The binder covered a mostly helical patch of a protein called Repressor, where lysines lay among threonines and hydrophobic side chains, next to an acidic loop. The binder was an antibody Fv, made of a VH and a VL domain. None of these designs was made or assayed, and all structures and effects on binding are predictions.

Target sequence: MCYDYSKLAGRIVEKFGTQYNFAIAMGLSERTISLKMNGKVSWKDTEITKACKLLDLETNFIHLYFFKEKVHVCEQR

Starting design: VH: EVQLVESGGGLVQPGGSLRLSCAASGFTVGDYTLHWVRQSPGKGLEWVARIWPQYKTIRYADSVKGRFTISADTSKNTAYLQMNSLRAEDTAIYYCSREEVRLDFPLDYWGQGTLVTVSS VL: DIQMTQSPILLSASVGDRVTITCRASQDILIFLAWYQQRTNGSPRLLIYSGDNLASGVPSRFSGSRSGTDFTLTISSLQPEDIADYYCQQTYSHYYTFGAGTKVEIK

Computed backbone of the complex, before any changes:
């Protein structure tokens, strides 16, 4: 799966200012958050739920932030 | 020592207003999500509203939306619930509680509650 | 709204009994359920969070478990000080909801 996290990144900056501050709030390292944002480590369902609470996102918008597929790039090996 | 102390309850007629206060000590109000939860005879516990003062995010239960306003004054380490257009069904003990979302701790400390009675 | 259906409403048991209280969510809430105890004239007290984690200072005779959308609070050996009302609460959504409560009393 190849996801576009640009909207999530914008929301993180809006609510927390930096990815580092968001990582602290998530109880994760900044490296782990960076790997997730770059598509190298997946998001767990409990992490998505916690992130939605921290970022004040409604459940019906999860797909826009965590599951928006990239066009073209997702088919490369 | 973490403490939450509610005040401002009392007897009020339907359509009236009250302002509840929740004075916090032992922690910084801005760092936590603060909640109002009420308990009425026969209905048990009902969540009312929450505020995270640092990020200014606010949510209300549908039963109070448009009538109640939650706020916080971080300089006084105090949260408030402004209750307008009160109805008989708003009669309850109102608790203030805190939540540490970052550690997945839900409502871990509660105040003693303040009684609101709405009666003609 | 996520509805929390709690049972039983009233539970009478003897000191030393194993008692269980159940709470069912109207939709999947993952692990995000808490249990509270409220003694007569007291404020609610957090017992269990995230389905099965014991809060600080809570006796080990209390435990929580989850099977899908069904959550259970267990008191392994009921003590007289456990006479109280017990509530579940979902913390999954932005709009928290509580179960209706279970009154536990000693026979």
């Amino acid at each position: 799966m190849c996801y576009d996290y640009s909207k999530l990144a914008g929301r993180i900056v809006e609510k927390f200012g930096t990815q580092y501050n968001f990582a602290i709030a998530m109880g994760l390292s900044e490296r782990t958050i960076s790997l997730k944002m770059n598509g190298k480590v997946s998001w767990k369902d409990t992490e998505i739920t916690k992130a939605c609470k921290l970022l004040d996102l409604e459940t019906n918008f999860i797909h826009l932030y965590f599951f928006k597929e990239k066009v073209h790039v997702c088919e490369q090996r | 020592e973490v403490q939450l102390v509610e005040s401002g309850g009392g007897l009020v007629q339907p359509g009236g207003s009250l302002r509840l206060s929740c004075a916090a000590s032992g922690f910084t109000v801005g760092d936590y999500t603060l909640h109002w939860v009420r308990q009425s005879p026969g209905k048990g516990l009902e969540w009312v509203a929450r505020i995270w003062p640092q990020y200014k995010t606010i949510r209300y239960a549908d039963s109070v939306k448009g009538r109640f306003t939650i706020s916080a004054d971080t300089s006084k380490n105090t949260a408030y619930l402004q209750m307008n257009s009160l109805r008989a069904e708003d009669t309850a003990i109102y608790y203030c509680s805190r939540e540490e979302v970052r550690l997945d701790f839900p409502l871990d400390y509660w105040g003693q509650g303040t009684l609101v009675t709405v009666s003609s | 709204d996520i509805q929390m259906t709690q049972s039983p409403i009233l539970l009478s048991a003897s000191v030393g009994d194993r008692v269980t209280i159940t709470c069912r969510a109207s939709q999947d809430i993952l692990i995000f359920l808490a249990w509270y105890q409220q003694r007569t004239n007291g404020s609610p007290r957090l017992l269990i969070y995230s389905g099965d984690n014991l809060a600080s200072g809570v006796p080990s005779r209390f435990s929580g478990s989850r099977s899908g959308t069904d959550f259970t609070l267990t008191i392994s050996s009921l003590q007289p000080e456990d006479i109280a009302d017990y509530y579940c609460q979902q913390t999954y959504s932005h709009y928290y909801t509580f179960g209706a409560g279970t009154k536990v009393e000693i026979k």

Numbering runs sequentially along each chain, without an antibody numbering scheme. In the starting model, VL CDR-L1 rested on target Asp45, Thr46 and Thr49, while CDR-L3 gathered around target Lys53 and the loop beyond it. VH CDR-H3 reached target Ala25, Lys50, Lys53 and Leu54, and CDR-H2 stretched from target Lys15 and Phe16 to Asp56 and Glu58. Each step made one swap in the incumbent, the best design up to that point, and was judged against it.

## Step 1: VL L30R

L30R in CDR-L1 brought a large predicted loss, and the starting design stayed. VL Leu30 had rested against Asp45 and Thr46 on a target helix, but with arginine the binder could not be placed reliably. Although a positive charge beside an aspartate looks attractive, the long, flexible side chain may have been a poor fit for the space.

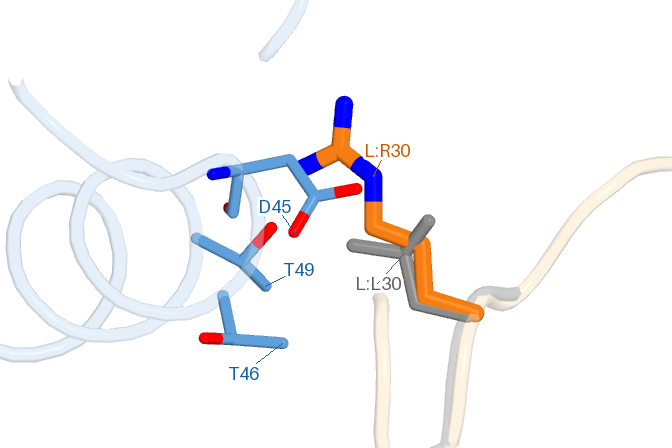
VL L30R laid onto the earlier pose near target Asp45, Thr46 and Thr49, with the old side chain gray, the new one orange and target residues blue. These views use one predicted model apiece and draw its polar contacts as dashes; a bond that most other predictions lack is treated as absent in the text.

## Step 2: VH T57I

T57I in CDR-H2 was expected to enhance affinity, and this variant became the incumbent. The threonine had leaned on target Asp56, whereas isoleucine lay against target Phe16, plausibly a better partner for a hydrocarbon side chain.

Other contacts moved too. VH Trp52 reached target Ala25, VH Arg102 reached target Ile24, and a backbone hydrogen bond to target Lys50 passed from VH Arg102 to VH Val101. The predicted gain came despite the loss of salt bridges from VH Arg50 to target Asp56 and from VH Glu99 to target Lys53.

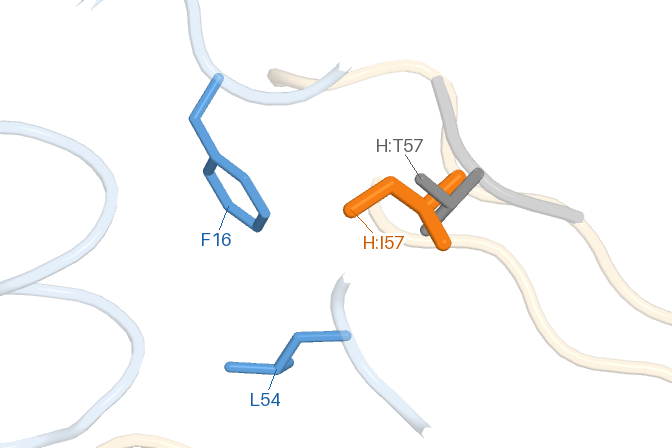
VH T57I beside target Phe16 and Leu54, with the old binder laid onto the new pose.

## Step 3: VL L30N

With L30N, predicted affinity was about the same, so the incumbent kept its leucine. Asparagine replaced the packing against target Asp45 and Thr46 with a hydrogen bond to Asp45. Meanwhile VH Phe105 settled against target Lys50 and Lys53, and VH Arg102 left target Ile24 and Ala25 for a backbone hydrogen bond to Lys50. Asparagine resembles leucine in size and branching, which may explain the even trade.

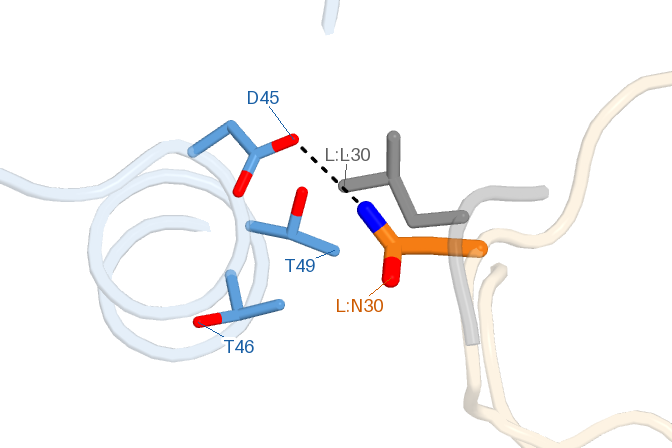
VL L30N with target Asp45, Thr46 and Thr49.

## Step 4: VH Y55I

Y55I in CDR-H2 made no appreciable difference to predicted affinity and was not kept. The incumbent's tyrosine touched target Phe16 and Asn21. Isoleucine held on to these and added target Ile24 as the binder shifted position.

VH Trp52 and Gln54 also met Ile24, and VH Glu99 recovered its salt bridge to target Lys53. In exchange, VH Trp52 came off target Leu54, and VH Arg59 lost its salt bridges to target Asp56 and Glu58. The new contacts seem to have roughly offset the lost ones.

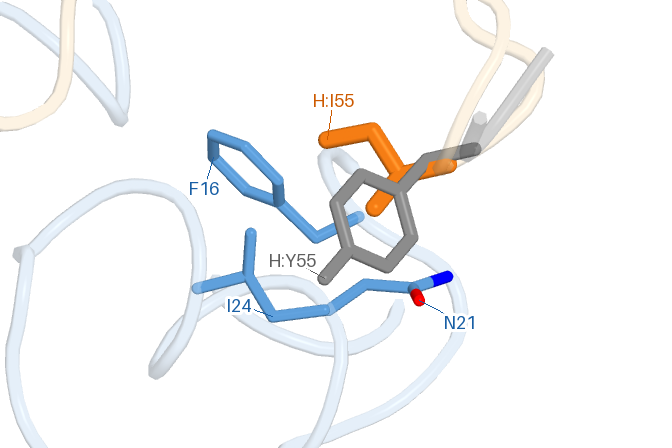
VH Y55I near target Phe16, Asn21 and Ile24, with the old binder laid onto the new pose.

## Step 5: VL Y92H

The CDR-L3 swap Y92H was predicted to be roughly neutral, and the incumbent stood. Histidine lay against target Thr49 as tyrosine had, suggesting that the smaller ring was enough for this contact.

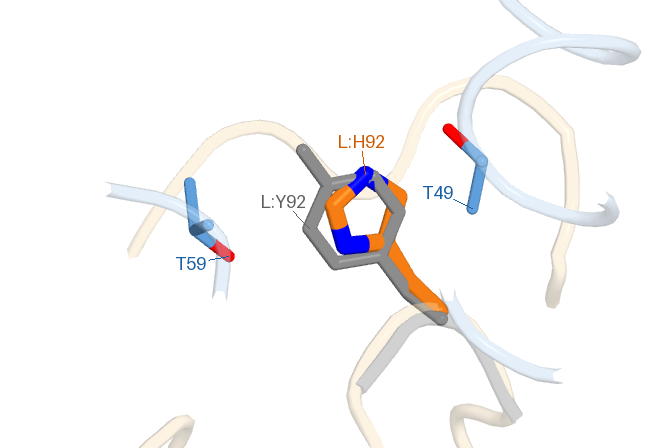
VL Y92H with target Thr49 and Thr59.

## Step 6: VL L30H

L30H was expected to reduce affinity sharply and was discarded. Where leucine had fitted against target Asp45 and Thr46, histidine left the complex without a dependable arrangement. It can form hydrogen bonds as asparagine does, so its rigid ring is a likelier cause than its polarity.

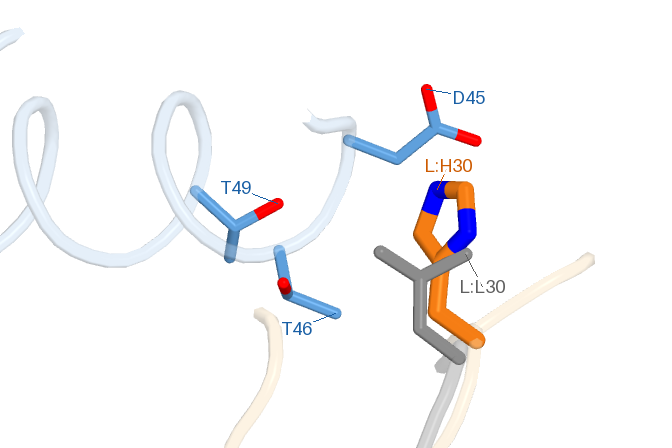
VL L30H beside target Asp45, Thr46 and Thr49.

## Step 7: VL L30F

A large predicted loss followed L30F, and leucine stayed. Phenylalanine preserved the hydrophobic character next to target Asp45 and Thr46, yet no convincing binding geometry emerged. Taken with the histidine result, this suggested that the site had little room for a ring.

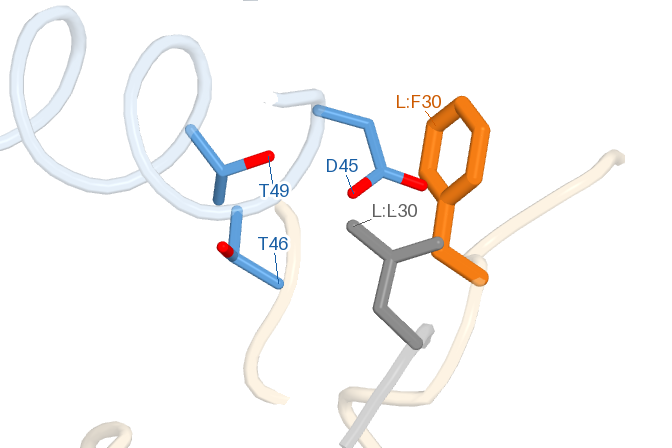
VL L30F near target Asp45, Thr46 and Thr49.

## Step 8: VH R50W

R50W in CDR-H2 produced a large predicted loss and was dropped. VH Arg50 only grazed target Lys53 in the incumbent, but with tryptophan the binder's placement became uncertain. So faint a contact does not explain the result. The bulky indole may have crowded neighbouring binder loops.

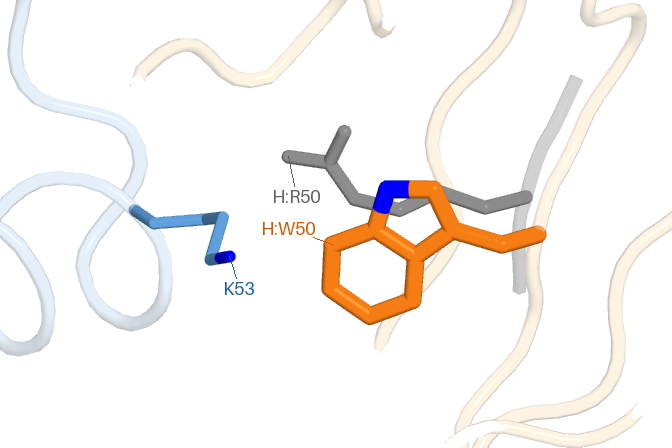
VH R50W with target Lys53.

## Step 9: VH R59S

R59S in CDR-H2 was expected to reduce affinity, so the arginine remained. It had formed salt bridges with Asp56 and Glu58 in the target's acidic loop, while the short, neutral serine offered only a hydrogen bond to Asp56.

VL Leu30 also lost touch with target Thr46, and VL His94 lost its hydrogen bond to the backbone of target Leu57. New polar contacts, from VH Arg50 and Glu99 to target Lys53 and from VH Arg102 to target Lys50, apparently did not compensate.

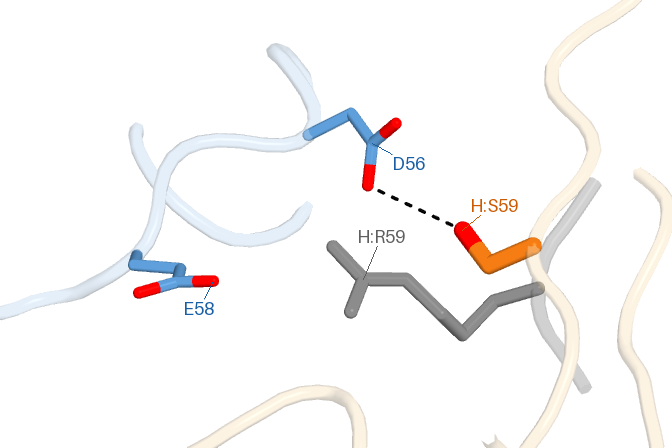
VH R59S with target Asp56 and Glu58.

## Step 10: VH R59N

For R59N the predicted loss was large, and the incumbent was unchanged. Asparagine lacks the charge and reach that let arginine pair with target Asp56 and Glu58, which probably contributed. The variant gave no trustworthy model of the complex, so contacts cannot say why it fared worse than serine.

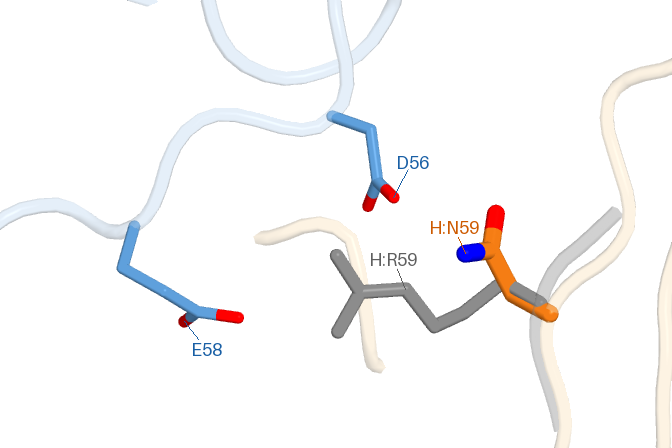
VH R59N laid onto the earlier pose beside target Asp56 and Glu58.

## Step 11: VL L30V

L30V was expected to reduce affinity greatly and was set aside. Leucine's contact with target Asp45 and Thr46 gave way to a complex with no well-defined orientation. Valine is hydrophobic too, but it is shorter and branches closer to the backbone, so it may have been unable to fill the same space.

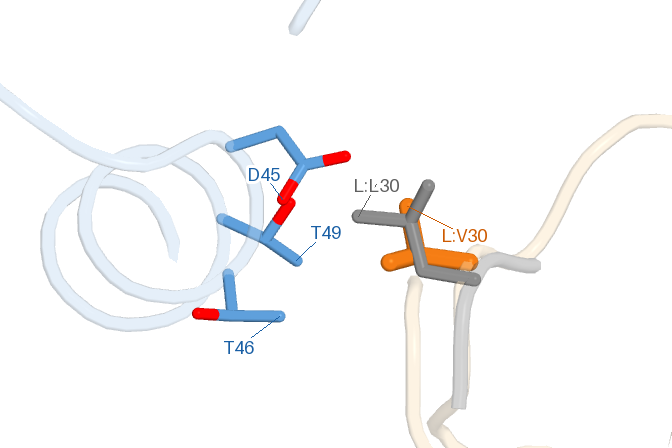
VL L30V with target Asp45, Thr46 and Thr49.

## Step 12: VH G30N

G30N in CDR-H1 gave a predicted gain and joined T57I in the incumbent. Neither glycine nor asparagine made a persistent contact with the target, so the contacts do not account for it. Replacing a flexible glycine might have steadied the loop, though that is conjecture.

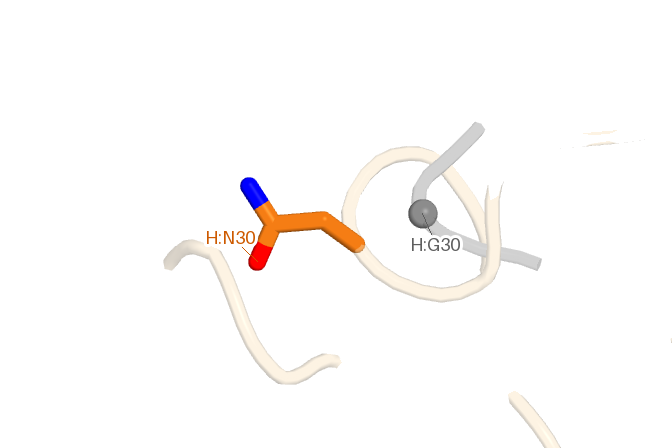
VH G30N, with no target residue close enough to be drawn.

## Step 13: VL F32H

The CDR-L1 swap F32H led to a large predicted loss and went no further. VL Phe32 had covered target Thr46 and Thr49, and with histidine the binder found no reliable seat. A smaller, more polar ring may be a poorer partner for the methyl groups of those threonines.

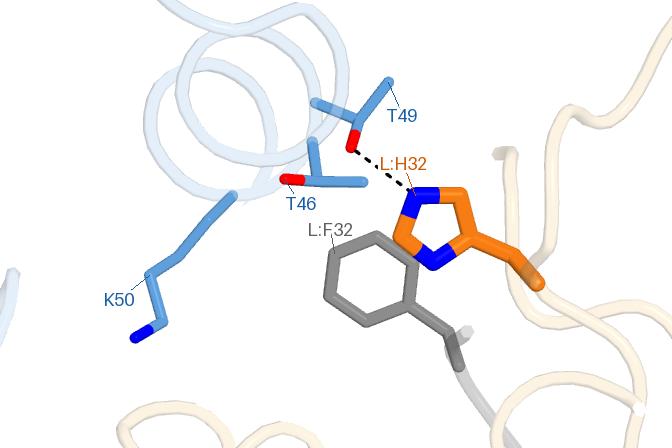
VL F32H near target Thr46, Thr49 and Lys50.

## Step 14: VH R59A

R59A was expected to reduce affinity substantially, leaving the incumbent in place. The salt bridges to target Asp56 and Glu58 vanished, and alanine made no lasting contact of its own. VH Ile57 picked up target Phe16 and VL Tyr92 picked up target Thr59, while VL His94 slipped off target Lys53. Every replacement tried for VH Arg59 had removed its charge and length, which points to its pairing with the acidic loop as important.

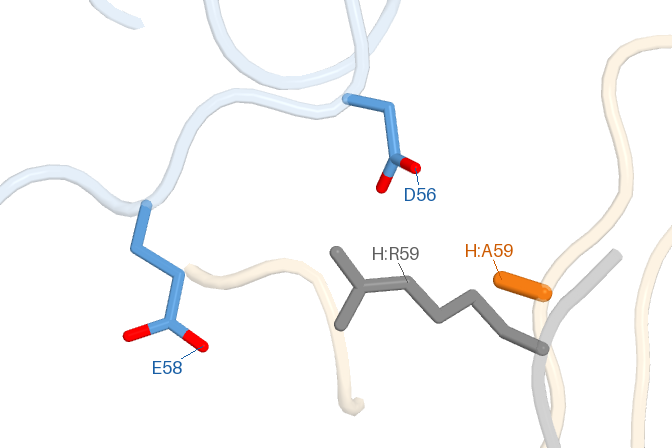
VH R59A with target Asp56 and Glu58.

## Step 15: VH R102A

R102A in CDR-H3 yielded a predicted gain and was carried forward alongside T57I and G30N. Arginine had lain against target Ile24, whereas alanine merely brushed target Lys50, so added contact was not the explanation. The swap may have helped by removing a positive charge near the target's lysines, or by sparing the cost of ordering a long side chain.

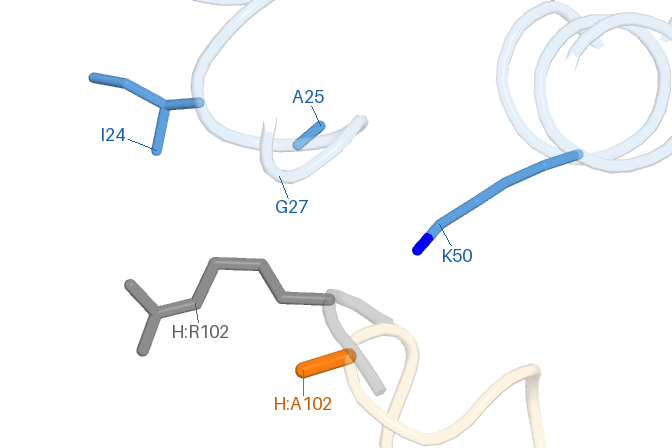
VH R102A with target Ile24, Ala25, Gly27 and Lys50.

## Step 16: VH F105Q

With F105Q in CDR-H3 came a large predicted loss, and the phenylalanine was retained. Its ring had rested on target Lys50 and Lys53, while glutamine made only a hydrogen bond to Lys53. Lysine has a long hydrocarbon stem beneath its charged tip, and an aromatic face probably covered those stems better than an amide could.

VH Trp52 and Val101 gained contact with target Ala25. However, VH Ile57 left target Asp56, VH Val101 left target Leu54, and VL Ser93 lost its backbone hydrogen bond to target Lys53.

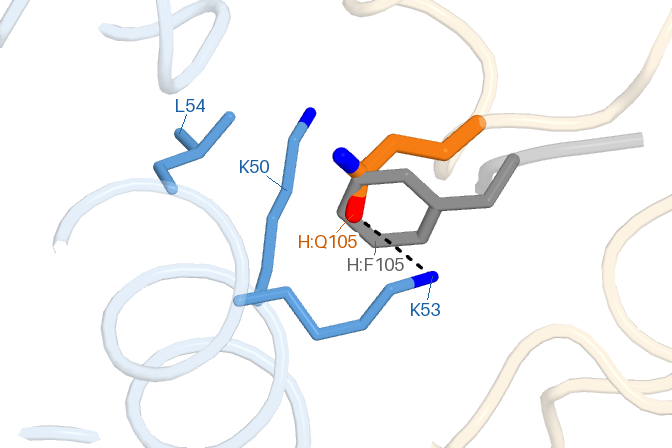
VH F105Q with target Lys50, Lys53 and Leu54.

## The final design

The best design overall carried VH G30N + T57I + R102A, with VL unchanged. It showed a large predicted gain over the start, and its modelled interface was of moderate confidence.

Final design: VH: EVQLVESGGGLVQPGGSLRLSCAASGFTVNDYTLHWVRQSPGKGLEWVARIWPQYKIIRYADSVKGRFTISADTSKNTAYLQMNSLRAEDTAIYYCSREEVALDFPLDYWGQGTLVTVSS VL: DIQMTQSPILLSASVGDRVTITCRASQDILIFLAWYQQRTNGSPRLLIYSGDNLASGVPSRFSGSRSGTDFTLTISSLQPEDIADYYCQQTYSHYYTFGAGTKVEIK

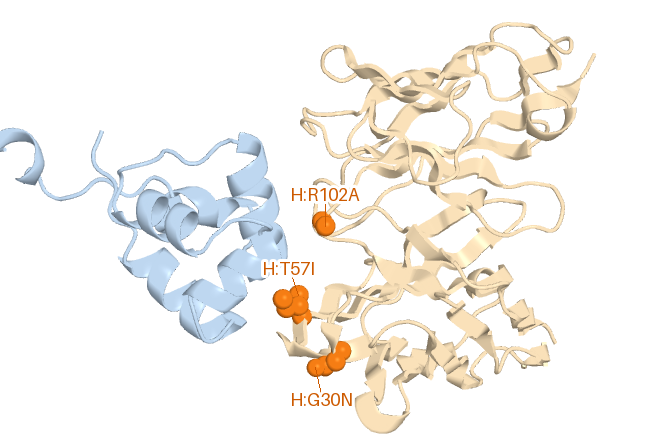
The whole final complex, with the target pale blue, the binder pale orange and the side chains of VH G30N + T57I + R102A as orange spheres.

## What this target wants from a binder

The predictions favored a long, positive side chain at VH 59, where arginine paired with target Asp56 and Glu58. They also favored phenylalanine at VH 105, over target Lys50 and Lys53, and at VL 32, over target Thr46 and Thr49. At VL 30, shape appeared to matter more than polarity, with leucine and asparagine faring about equally. Isoleucine was preferred to threonine at VH 57, although its partner varied between target Phe16 and, in the final model, Asp56. Alanine at VH 102 and asparagine at VH 30 were favored despite little or no target contact.

Other parts of the final interface were never varied. VH Trp52 and Val101 covered target Leu54, VH Asp104 paired with target Lys50, and VL Thr91, Ser93, His94 and Tyr96 surrounded target Lys53.

Isoleucine at VH 55 and histidine at VL 92 were tolerated. The predictions argued against short, neutral residues at VH 59, tryptophan at VH 50, glutamine at VH 105 and histidine at VL 32, and against arginine, valine or an aromatic ring at VL 30.